# Antibody variants against a phage head-tail connector protein

The target was a bacterial phage gp6-like head-tail connector protein: MSIITLSARKAYLRELTTDLDPPLTVALESASAEVRHFLGFDPETEFGSSDIPSDLAMAAMLLAQVHADAGDPVQNEARRVAAQRLLLPYRTNTGIGGA

The starting binder was an antibody Fv: VH: QVQLPESGPRLVKPSETLSLTCSVSGESIRRSTYFWTWIRQHPGKGLEWIGNIVFVEIPFYSPSLKTRLTISIDTSKNQFYLRLNSATAADTAVYYCARDEFKSPSDPLGTFLIDVWGQGTTVTVSS VL: DIVMTQSPLSLPVTPGEPASISCRSSQSSVRSRGIIFVDWYLQKPGQSPQLLIYLDSNRASGVPDRFSGSGSGTYFTLKISRVEAEDVGVYYCMQNWPTSYTFGQGTKVEIK

The site centred on a helical stretch of the target from V74 to P89, flanked by loops bearing D72 and R91. The heavy chain covered most of the helix, and the light chain met its far end and the following loop. Antibody residues are prefixed H: or L: and numbered sequentially along each chain, while target residues have no prefix. All structures and binding outcomes here were computed, not measured in a lab.

1. The first variant, H:F55->L, was predicted to bind more weakly than the starting design. In CDR-H2, the phenylalanine had rested against V74, Q75 and A78. The variant could not be placed reliably, but leucine may offer too little surface to cover this shallow patch.

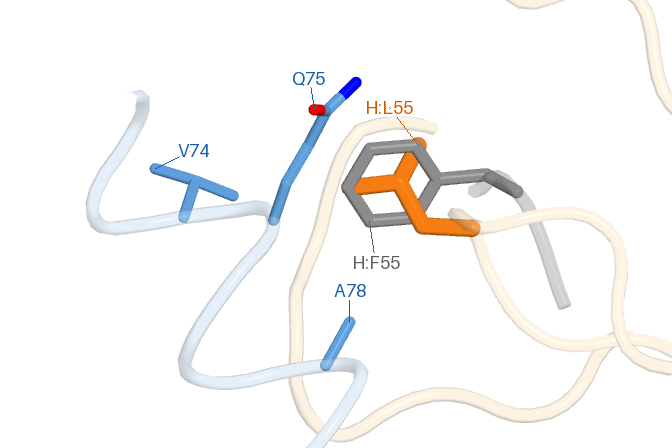
H:F55->L near V74, Q75 and A78, with the old side chain in gray, the new one in orange and target residues in blue. Throughout, dashed lines are the polar contacts of just the one model drawn; some don't hold up in repeat predictions, and the text doesn't count them.

2. Against the starting design, H:F35->E lost heavily on predicted binding. This CDR-H1 ring had covered V81, A82 and R85, and no trustworthy pose emerged without it. Glutamate could in principle pair with R85, but a charge probably sits poorly against the nonpolar valine and alanine.

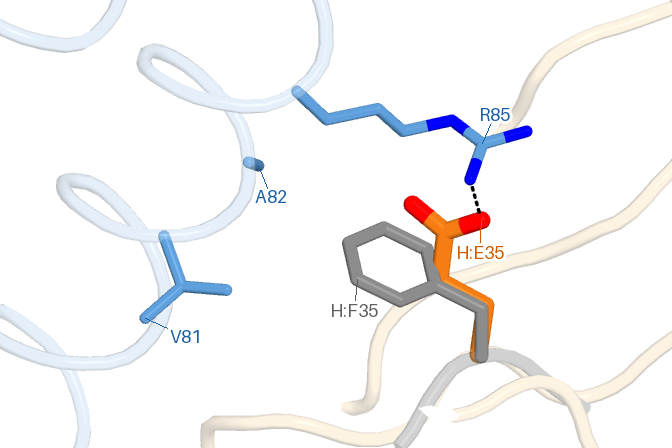
H:F35->E beside V81, A82 and R85.

3. Under H:V56->A with H:P108->I, predicted affinity fell sharply. The CDR-H2 valine had touched Q75 and A78, whereas the CDR-H3 proline had no consistent contact. Lost valine packing or a change in loop shape could be responsible, but the pose was uncertain and the substitutions were not tested separately.

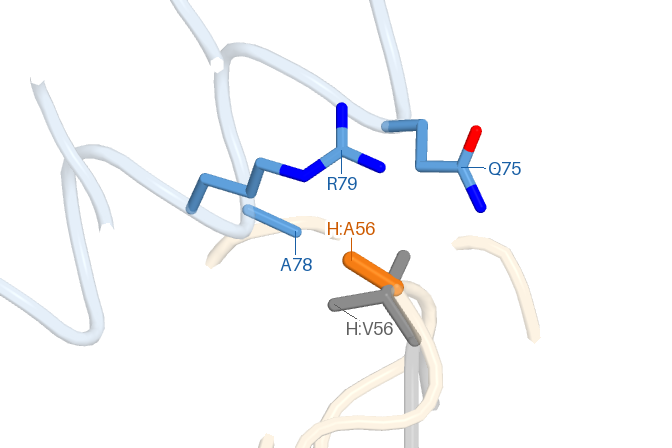
H:V56->A near Q75, A78 and R79.

4. The variant with H:G110->F and L:F37->Y showed better predicted binding and became the current lead. In CDR-H3, a glycine that only grazed L88 gave way to a ring packed against F38 and L88, and H:D107 gained a salt bridge to R91. In CDR-L1, the tyrosine just brushed L88, where phenylalanine had pressed on L88 and P89. The new hydrophobic contact is a plausible source of the gain, though neither substitution was tried alone.

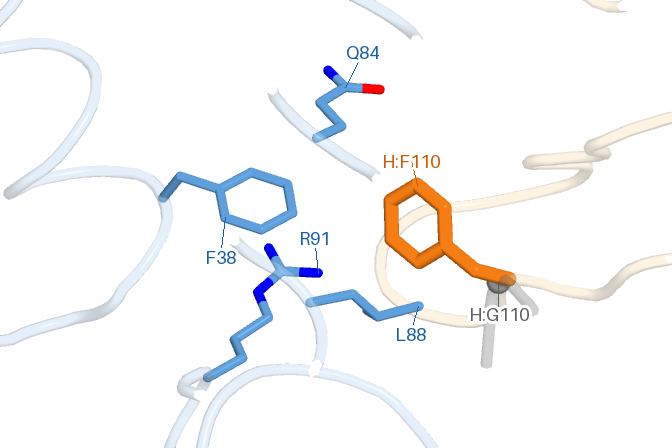
H:G110->F with F38, Q84, L88 and R91.

5. It would seem from the prediction that H:S32->G with H:F60->L left affinity much lower. The CDR-H1 serine had lain against E77 and A78, and the CDR-H2 phenylalanine against R85 and L86. Both replacements were smaller and may have given up useful packing, but the variant had no dependable pose to confirm this.

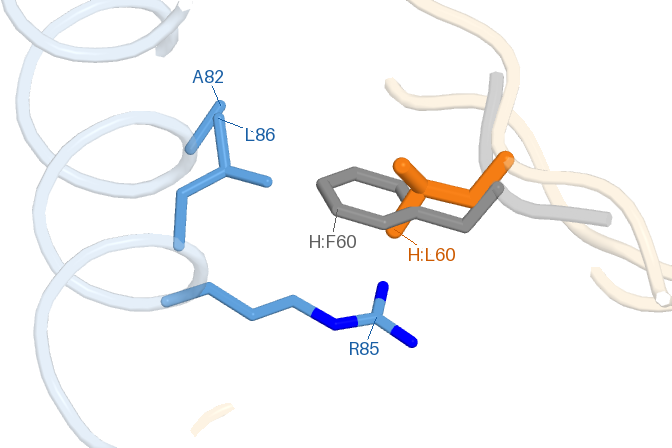
H:F60->L near A82, R85 and L86, with the variant laid onto the earlier design's pose.

6. H:P108->D made the antibody a stronger predicted binder, and this variant became the current lead. The proline had skimmed R91, the aspartate made no lasting contact, and the salt bridge from H:D107 to R91 disappeared. An extra negative charge might suit the arginine's surroundings, but these contacts did not explain the gain.

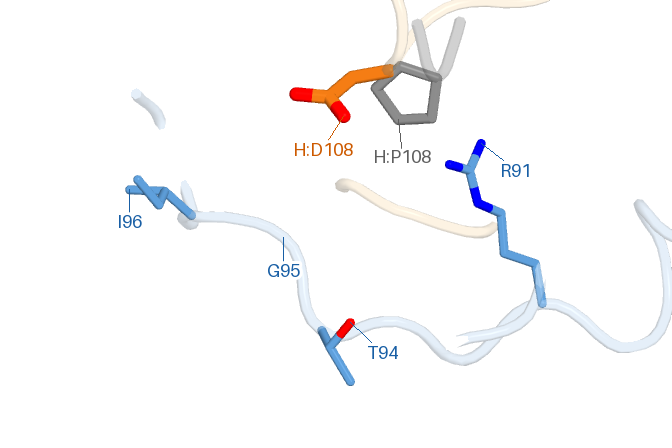
H:P108->D near R91, T94, G95 and I96.

7. Next came H:V56->G with H:F112->L, which was predicted to bind far more weakly than the current lead. The valine had nestled against Q75, A78 and R79, and the CDR-H3 phenylalanine against R85. The model could not settle on a pose. Shrinking both side chains may have loosened the grip at two points along the helix.

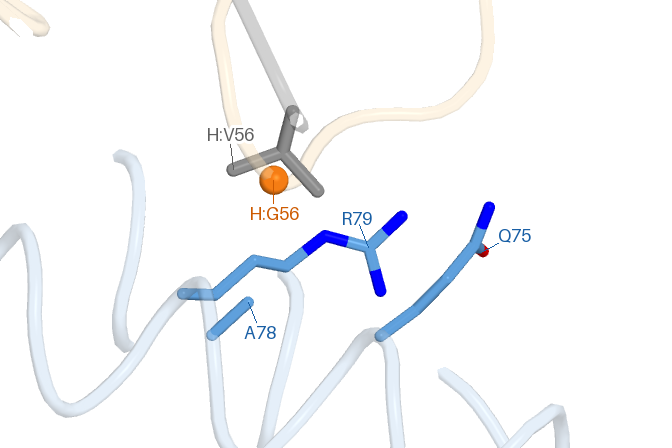
H:V56->G beside Q75, A78 and R79.

8. Against the current lead, H:I58->K with L:S32->D lost badly on predicted binding. The CDR-H2 isoleucine had packed against L62 and A82, while the CDR-L1 serine had lightly touched T92 and N93. The antibody adopted a different pose, with the lysine grazing Q75 and the aspartate hydrogen bonding to S7. Putting a charge on a hydrophobic patch may have displaced it, although either substitution could have contributed.

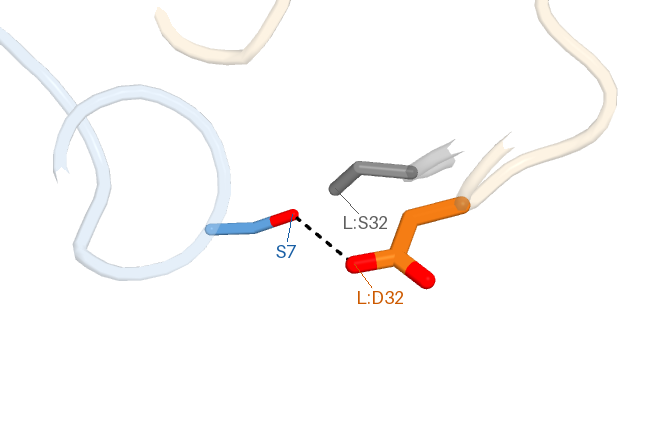
L:S32->D near S7, with the old binder laid onto the new pose.

9. Under L:R31->N, predicted affinity went down. Both the old and new CDR-L1 side chains made only glancing contact with N93, so the contacts offered no clear reason for the drop.

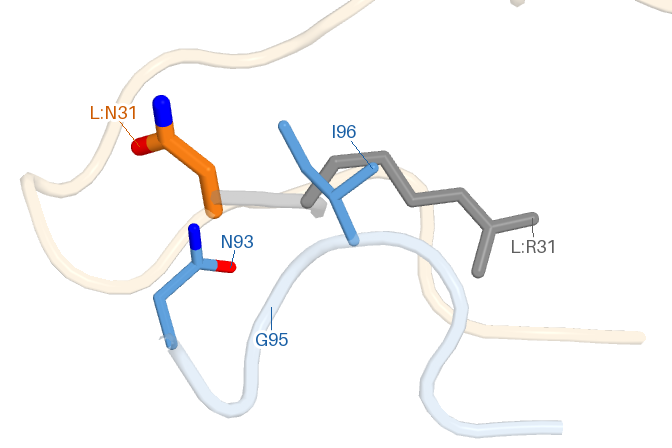
L:R31->N near N93, G95 and I96.

10. The H:V56->L variant showed much poorer predicted binding. Leucine met the same Q75, A78 and R79 as valine, so lost contacts were not the explanation. One possibility is that valine's compact shape, branched close to the backbone, fits the helix or supports the loop in a way that neither longer nor shorter side chains can.

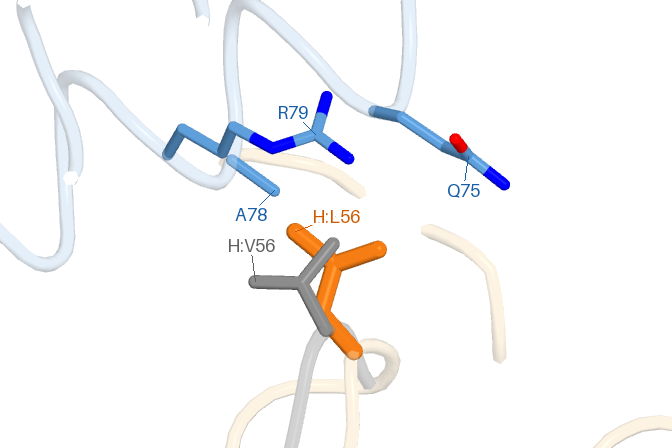
H:V56->L against Q75, A78 and R79.

11. H:F55->H with L:Y101->D appeared to leave predicted affinity far lower. Histidine kept the contact with V74 but lost those with Q75 and A78. In CDR-L3, tyrosine had brushed R85, and aspartate found no stable partner. Both substitutions could have mattered, but together with the earlier leucine result this suggested that H:55 prefers a large, nonpolar ring.

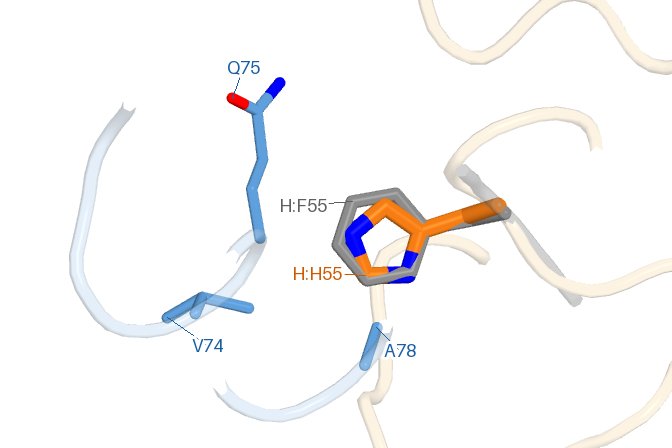
H:F55->H beside V74, Q75 and A78.

12. L:R33->K left the antibody about equally good in predicted binding, and the current lead stayed. The CDR-L1 arginine had skimmed N93, T94 and G95, while lysine skimmed G98 and A99. Such light contacts with the target's glycine-rich tail probably contributed little either way.

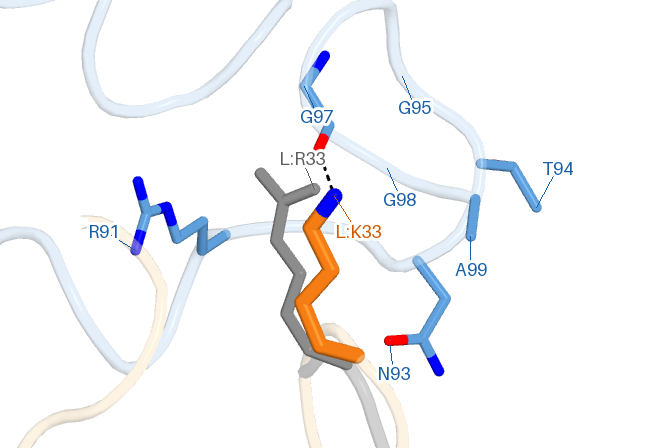
L:R33->K near R91, N93, T94, G95, G97, G98 and A99.

13. The variant combining H:V54->I and H:S106->E was predicted to bind more strongly and became the current lead. In CDR-H2, valine had only just reached A78 and A82, whereas isoleucine packed against A78 and V81. Neither residue at H:106, in CDR-H3, made a consistent contact. The extra carbon at H:54 may have filled a gap against the helix, but the glutamate's charge could also have helped.

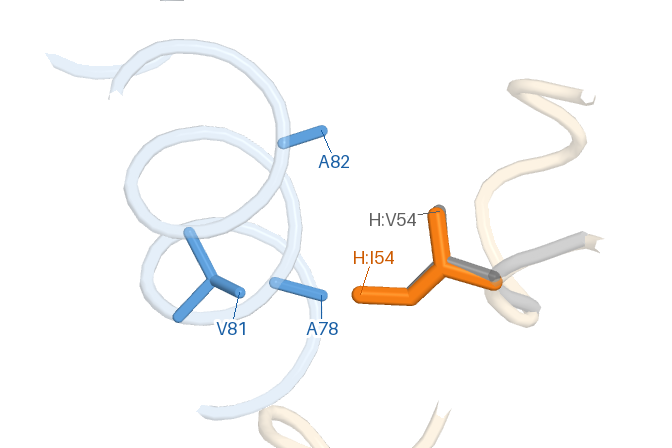
H:V54->I with A78, V81 and A82.

14. Against the current lead, H:V56->G alone lost by a wide margin in the prediction. Valine's packing on Q75, A78 and R79 dwindled to a faint touch on Q75, and neighbouring H:F55 lost A78. New contacts from H:R30 to V74 and L:T99 to L86 evidently did not compensate, nor did L:R33 moving away from the similarly charged R91. The valine may therefore help position its neighbour as well as pack directly.

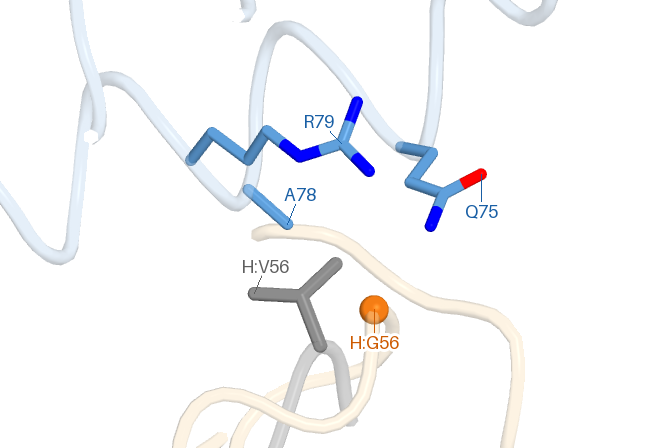
H:V56->G near Q75, A78 and R79.

15. Under L:S32->P, predicted affinity held roughly steady, and the current lead was kept. Serine had grazed L88, R91, T92 and N93, while proline made no persistent contact. H:F112 lost its packing on L88, but L:R33 also moved away from R91. These changes may have offset each other, or simply mattered little.

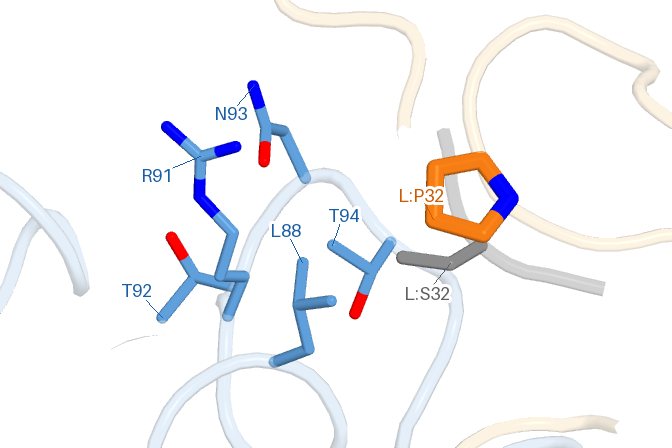
L:S32->P near L88, R91, T92, N93 and T94.

The best design was variant 13, which carried H:V54->I, H:S106->E, H:P108->D, H:G110->F and L:F37->Y: VH: QVQLPESGPRLVKPSETLSLTCSVSGESIRRSTYFWTWIRQHPGKGLEWIGNIIFVEIPFYSPSLKTRLTISIDTSKNQFYLRLNSATAADTAVYYCARDEFKSPEDDLFTFLIDVWGQGTTVTVSS VL: DIVMTQSPLSLPVTPGEPASISCRSSQSSVRSRGIIYVDWYLQKPGQSPQLLIYLDSNRASGVPDRFSGSGSGTYFTLKISRVEAEDVGVYYCMQNWPTSYTFGQGTKVEIK

It was predicted to bind far better than the starting design, and its interface was modelled with confidence. In this structure H:D108 did form a salt bridge with R91, a contact not seen when the aspartate was introduced.

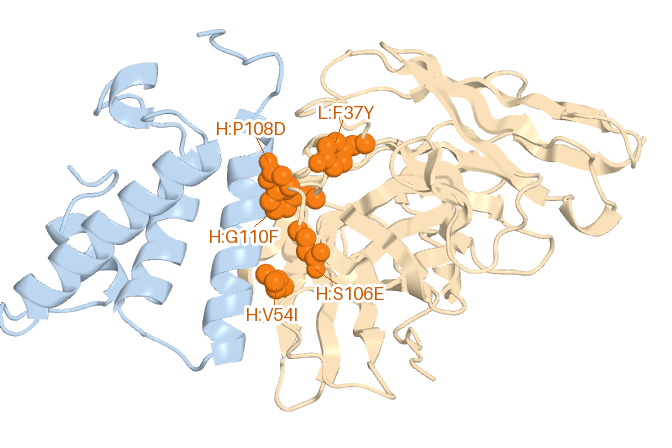
The final complex, with the target in pale blue, the binder in pale orange and side chains that differ from the start as orange spheres.

For this target, the predictions favor closely fitted nonpolar side chains along the helix. The clearest preferences were phenylalanine at H:55 over V74, Q75 and A78, valine at H:56 against Q75, A78 and R79, and phenylalanine at H:35 over V81 and R85. Evidence from paired substitutions also supports isoleucines at H:54 and H:58, phenylalanines at H:60 and H:112 along R85, and a phenylalanine at H:110 reaching F38 and L88.

Charged residues found partners at the edges, with H:R30 beside D72 and H:D108 beside R91. The light chain covered P89 through L:W97 and L:P98. It tolerated proline at L:32 and lysine at L:33, though arginine beat asparagine at L:31. The predictions argue against shrinking the aromatic contacts, placing charges on the helix's hydrophobic face, or making H:V56 either larger or smaller.